User: My starting design is a 77-residue minibinder against a bacterial DUF721 domain-containing protein.

Target: MEKIDKKLFEKRLRKMGIKRQVDSALVCQEFNAAVKNVLGSDGARNIEAVSFNKGTLKVKTASSIWGQELFLKKEKLLANIEEVKDLKLSY

Starting binder: SSEYAARFAALTIPARRMVIRNTRNEVRELQDYLRREREEGEDDPEFRNDILGYIRYLHEILDLLRYFLRRKIAEEQ

Backbone model:
Amino acid sequence: MEKIDKKLFEKRLRKMGIKRQVDSALVCQEFNAAVKNVLGSDGARNIEAVSFNKGTLKVKTASSIWGQELFLKKEKLLANIEEVKDLKLSY
Amino acid sequence: SSEYAARFAALTIPARRMVIRNTRNEVRELQDYLRREREEGEDDPEFRNDILGYIRYLHEILDLLRYFLRRKIAEEQ
């Protein structure tokens, strides 16, 4: 963890509770549902959103083949998830 | 506000587990930060107390999230 900025931490102390985590989980939930709808149960077992932050969705895949399928279907998977500006693989 | 409690209620069980896991990870990161500050001899008692207060708050939030997770699991059985 980078050194914490004290002034920024103080401003966030009371309002940020679970906000970031809930927002991330909602985007991840929508993406995982899209994977199941577009790629079926096989896709859902091999592609999973891990976190979402500042427009970037991190996704883990079971193999490089599923990584290729993820990026081949990227536009279809993200068609209704406008918050996501970029996909990155999570290792 | 309770707005985020309502939004948590809309999450599926796997997504609720994700929120809880990531919140626990944030607590761990804050505790590790405080441990490193003590080992390095850094002492800012006001900032340390602010961090400890936030950790306490996150633990209270975790208890509430676990309660709602258990209820969701029971409702789906």

How does it sit on the target?

Expert: The prediction finds no reliable placement for it. Every structure and outcome discussed here is computed, and none is measured.

User: The first step changes the binder's Y to F at position 4 and R to K at position 7. What happens?

Expert: Both lie in helix 1, with no contacts to assign beforehand. The variant scores far above the start and becomes the running best. F4 rests against target I18, K19 and V22. K7 forms a salt bridge with target D23 and leans on L26, though it sits near the target's positive K19. Losing the hydroxyl may suit that largely nonpolar patch, but either edit could be responsible.

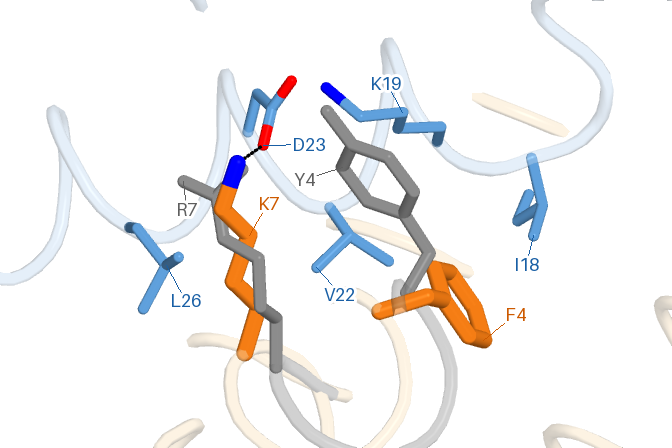
Y to F at position 4 and R to K at position 7, with old side chains gray, new ones orange, and target I18, K19, V22, D23 and L26 blue. Here and below, any dashes link polar atoms that lie close in one sampled model; a bond that most other predictions lack is treated as absent in the text.

User: What about T to S at position 12 and Y to L at position 57?

Expert: Loop residue T12 hydrogen-bonds to target Q29 and lies against it, while Y57 in helix 3 grazes target G17. The pair is inferior by the score. S12 keeps the hydrogen bonds but loses the packing, and L57 meets target M16. Despite new contacts elsewhere, binder R21 and N22 lose their hydrogen bonds to the target's V50 backbone, which may contribute.

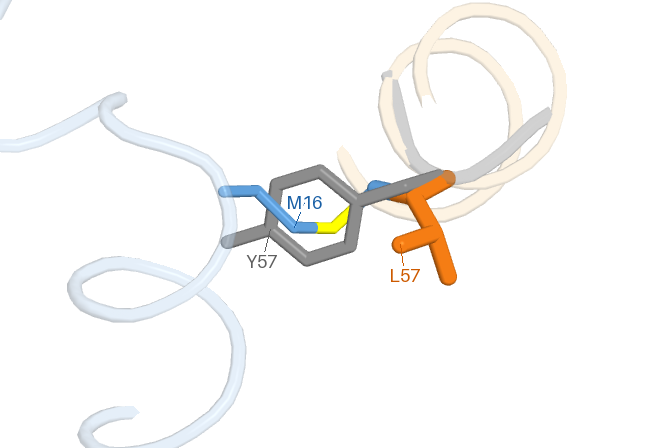
Y to L at position 57 near target M16, with the old binder laid onto the new pose.

User: And F to H at position 4 with L to I at position 11?

Expert: F4 covers target I18, K19 and V22, and loop residue L11 covers target V22, A25 and L26. The calculation strongly disfavors this step, leaving no dependable pose. Polar histidine or isoleucine's different branching could fit this surface poorly.

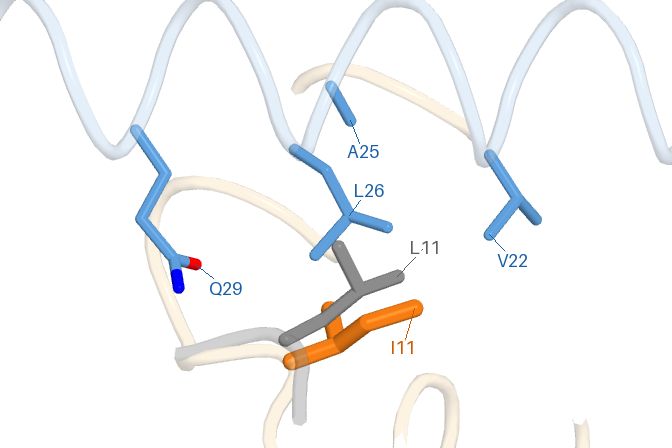
L to I at position 11, overlaid on the earlier pose beside target V22, A25, L26 and Q29.

User: How do V to A at position 19 and I to M at position 51 fare?

Expert: V19 in helix 2 touches target I18 and Q21, while I51 in helix 3 has no consistent partner. These edits are expected to hurt. M51 reaches target F9, but A19 only brushes target Q21 and A25, and binder M18 loses target A25. Alanine may leave valine's space underfilled.

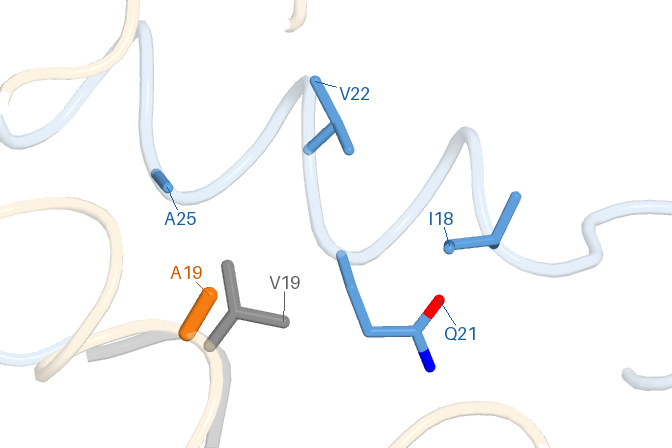
V to A at position 19, with target I18, Q21, V22 and A25.

User: What of K to Y at position 7 and Y to P at position 54?

Expert: K7 engages target D23 and L26, and Y54 in helix 3 skims target G17. The variant scores far below the running best and cannot be placed reliably. Tyrosine cannot keep the salt bridge and proline tends to break helices, so either could be the cause.

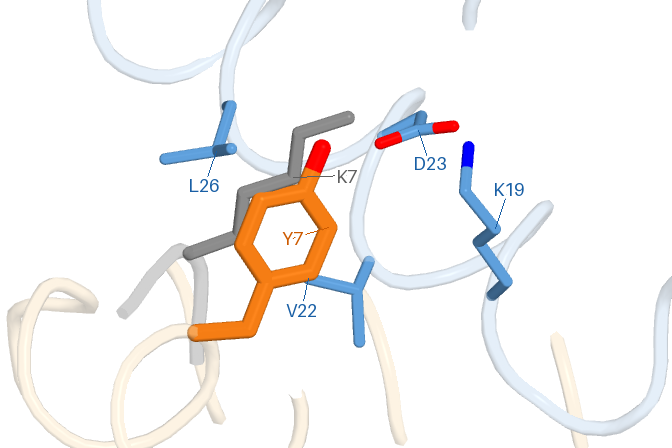
K to Y at position 7, overlaid on the earlier pose beside target K19, V22, D23 and L26.

User: And Y to M at position 33 with L to K at position 65?

Expert: Y33 in helix 2 makes no lasting contact here, and L65 in helix 3 just reaches target I18. The pair is predicted to destabilize the complex greatly, and no clear pose emerges. Those sparse contacts explain little, although lysine might disturb the binder's own hydrophobic packing.

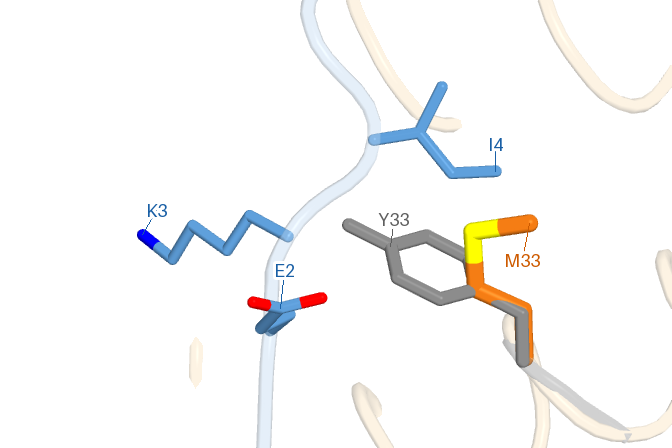
Y to M at position 33, overlaid on the earlier pose beside target E2, K3 and I4.

User: Suppose V to A at position 19 comes with F to W at position 47?

Expert: V19 sits against target I18 and Q21, while F47 in helix 3 has no regular contact. The result is inferior by the score. The binder shifts, W47 finds no partner, A19 makes only glancing contact, and M18 again loses target A25. The repeated pattern casts suspicion on alanine without isolating it.

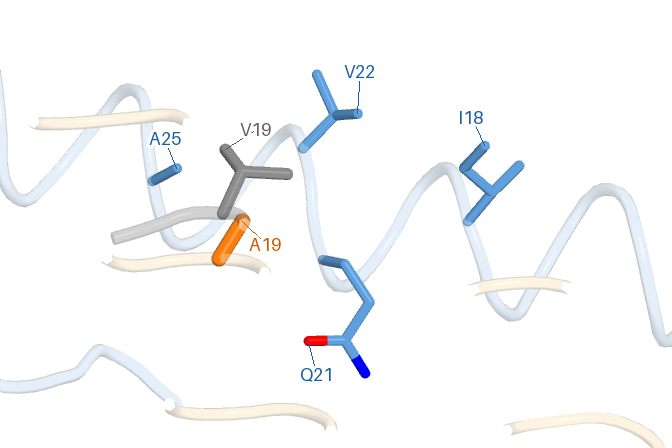
V to A at position 19, beside target I18, Q21, V22 and A25.

User: What about R to G at position 36 and Y to F at position 57?

Expert: R36 in helix 2 has no stable partner, and Y57 grazes target G17. The score is about level, so the running best stays. G36 remains unengaged and F57 meets target M16. Gains elsewhere may offset losses, which include binder E26's salt bridge to target R20.

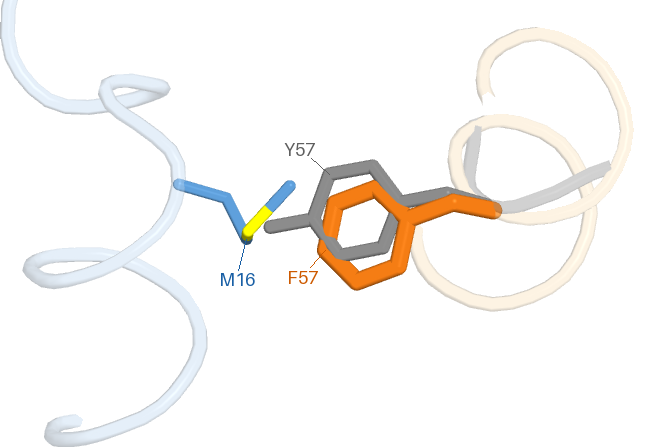
Y to F at position 57 near target M16, with the old binder laid onto the new pose.

User: And A to D at position 15 with I to M at position 51?

Expert: A15 in helix 2 lies against target Q29, while I51 lacks a consistent contact. This step is heavily disfavored by the calculation, with no trustworthy placement. M51 allowed a pose earlier, so aspartate is the likelier culprit, perhaps forcing charge into a tight space.

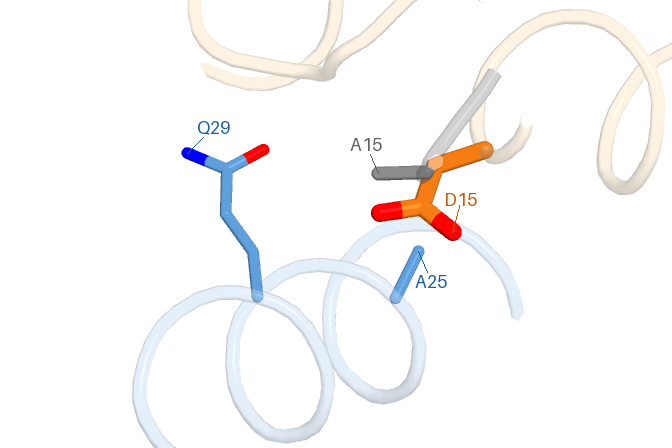
A to D at position 15, with target A25 and Q29.

User: What comes of M to F at position 18 and D to E at position 44?

Expert: M18 in helix 2 nestles against target A25 and C28, and loop residue D44 has no persistent partner. The edits are expected to hurt badly, and the pose becomes uncertain. A rigid ring may not fit where flexible methionine does, though E44 could contribute.

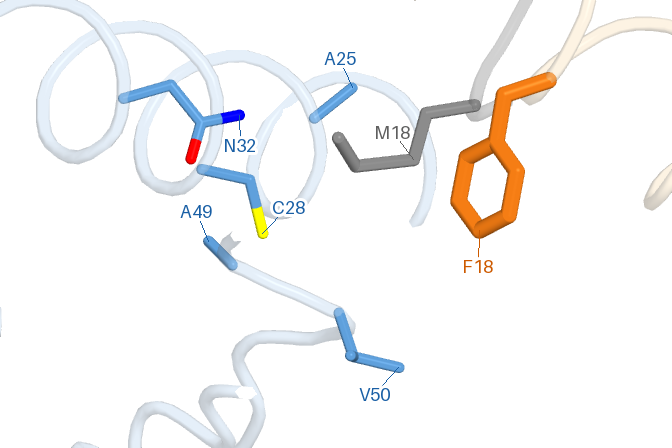
M to F at position 18, with target A25, C28, N32, A49 and V50.

User: How about N to D at position 22 and Y to W at position 67?

Expert: N22 in helix 2 hydrogen-bonds to the target's V50 backbone, and Y67 in helix 3 has no regular contact. The variant is superior by the score, so both edits join the running best. D22 now lies against target Q21, W67 stays unengaged, and binder L11 loses target V22. These contact changes do not readily explain the gain, and neither edit can claim it alone.

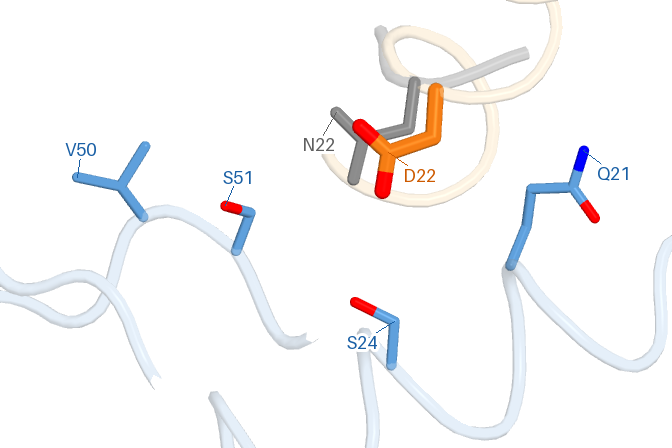
N to D at position 22, with target Q21, S24, V50 and S51.

User: From there, what about V to S at position 19 and D to V at position 22?

Expert: V19 now touches target Q21 and V22, and D22 also meets Q21. The pair scores far below the running best, without a credible pose. Serine gives up nonpolar bulk and valine removes a charge, and either might unsettle this face of helix 2.

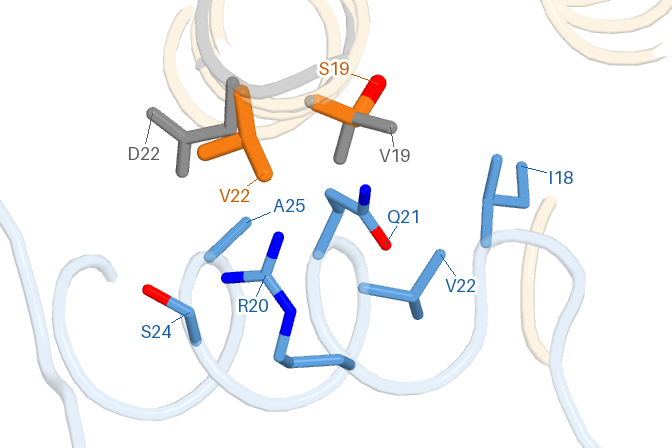
V to S at position 19 and D to V at position 22, overlaid on the earlier pose near target R20, Q21, V22 and A25.

User: And Y to W at position 33 with D to N at position 50?

Expert: In the running best, Y33 contacts target K3 and I4, while D50 in helix 3 touches target F9 near the negative E10. The calculation is essentially indifferent, and neither edit is kept. Neither new residue holds a contact. Relief of charge repulsion may balance lost packing, or these contacts may matter little.

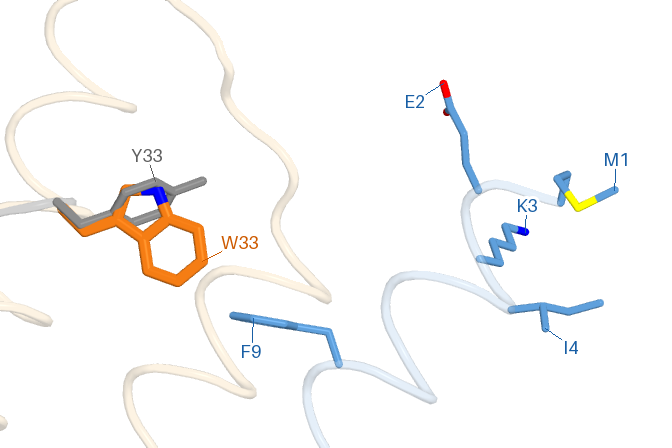
Y to W at position 33, with target M1, E2, K3, I4 and F9.

User: What do M to Q at position 18 and I to M at position 61 do?

Expert: M18 meets target A25 and C28, and I61 in helix 3 meets target I18. The step is predicted to destabilize the complex. Both replacements keep those partners, and Q18 adds a hydrogen bond to target S24, but binder R21 loses its bond to the target's V50 backbone. That loss, or a polar amide on a nonpolar patch, may outweigh the addition.

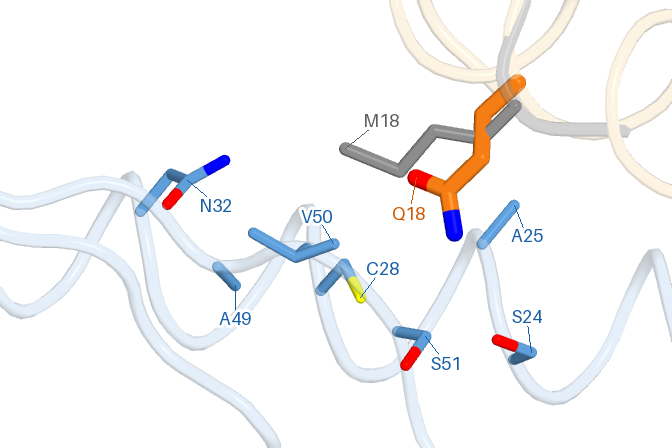
M to Q at position 18, with target residues including S24, A25, C28 and V50.

User: And L to I at position 11 with D to Q at position 44?

Expert: L11 covers target A25 and L26, and D44 now forms a salt bridge with target K6. This variant is far inferior by the score. I11 retains only L26, Q44 merely brushes target K3, and binder A10 loses its backbone hydrogen bond to target Q29. Both altered loop packing and the missing salt bridge are plausible causes.

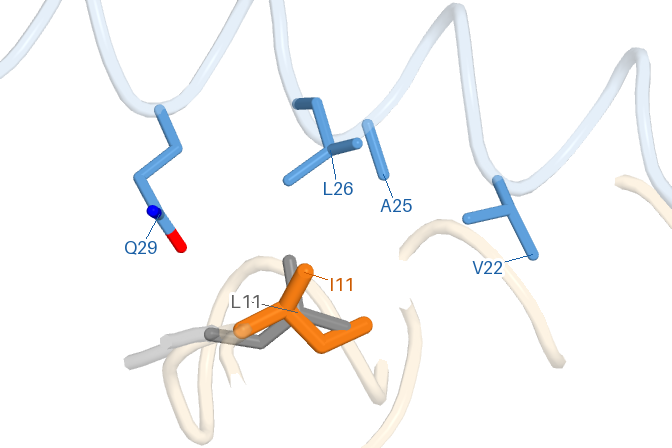
L to I at position 11, with target V22, A25, L26 and Q29.

User: What about V to L at position 19 and Y to F at position 33?

Expert: V19 contacts target Q21 and V22, and Y33 contacts target K3 and I4. The calculation disfavors the pair. L19 keeps valine's partners, F33 disengages, and the binder shifts, with Y54 gaining contacts while M18 loses target A25. Leucine's extra bulk may displace helix 2, though the lost tyrosine hydroxyl could also matter.

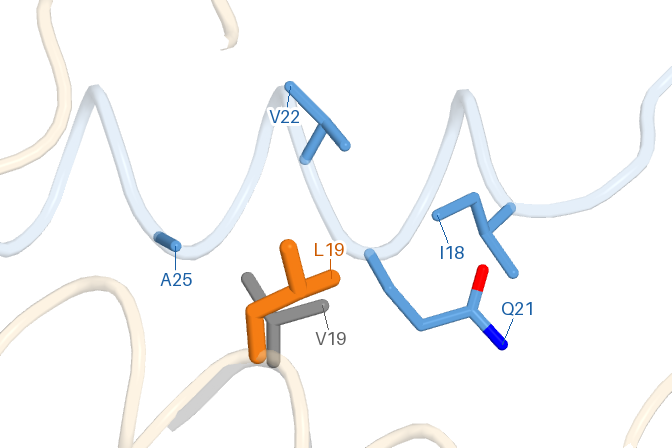
V to L at position 19, with target I18, Q21, V22 and A25.

User: And M to Q at position 18 with E to D at position 29?

Expert: M18 rests on target A25 and C28, while binder E29 in helix 2 has no lasting contact. The variant scores below the running best. Q18 keeps both partners and hydrogen-bonds to the target's V50 backbone. Again, a new bond may not repay burying an amide, and aspartate could also weaken the helix.

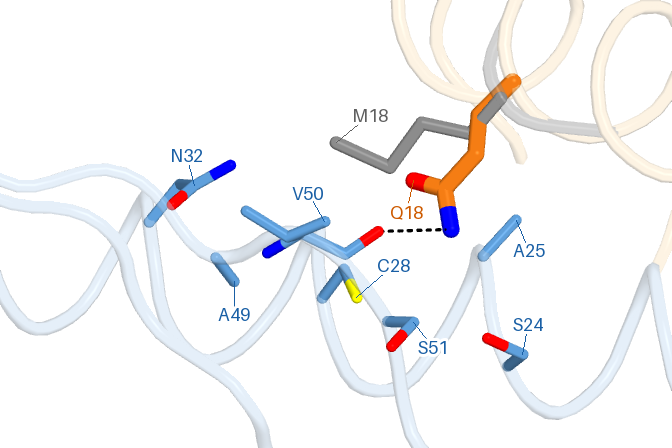
M to Q at position 18, near target residues including A25, C28 and V50.

User: Which design comes out best overall?

Expert: It carries Y to F at position 4, R to K at position 7, N to D at position 22 and Y to W at position 67. It scores far above the start and has a confidently predicted interface.

Final binder: SSEFAAKFAALTIPARRMVIRDTRNEVRELQDYLRREREEGEDDPEFRNDILGYIRYLHEILDLLRWFLRRKIAEEQ

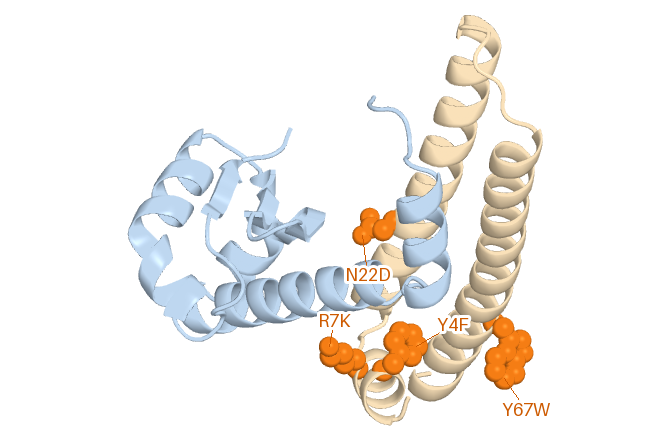
The final complex, with the target pale blue, the binder pale orange, and side chains that differ from the start as orange spheres.

User: So what does this target want from a binder?

Expert: The predictions favor closely fitted nonpolar side chains along target I18, V22, A25, L26 and C28, supplied by binder F4, L11, M18 and V19, with I61 and L65 alongside. Binder F47, I51 and Y54 cover another patch around target F9.

Around these, the favored design pairs binder K7 with target D23, and binder E26, E42 and D44 with target R20, K3 and K6. Binder A10 and T12 hydrogen-bond to target Q29, with the binder's small A15 against it. Binder R21 bonds to the target's V50 backbone, and binder D22 meets target Q21.

Because the edits come in pairs, individual preferences remain inferences. The predictions favor keeping phenylalanine at binder position 4, leucine at 11, methionine at 18 and valine's size at 19. They argue against polar replacements at 4, 18 or 19, a ring at 18, charge at 15 or 65, and proline within helix 3.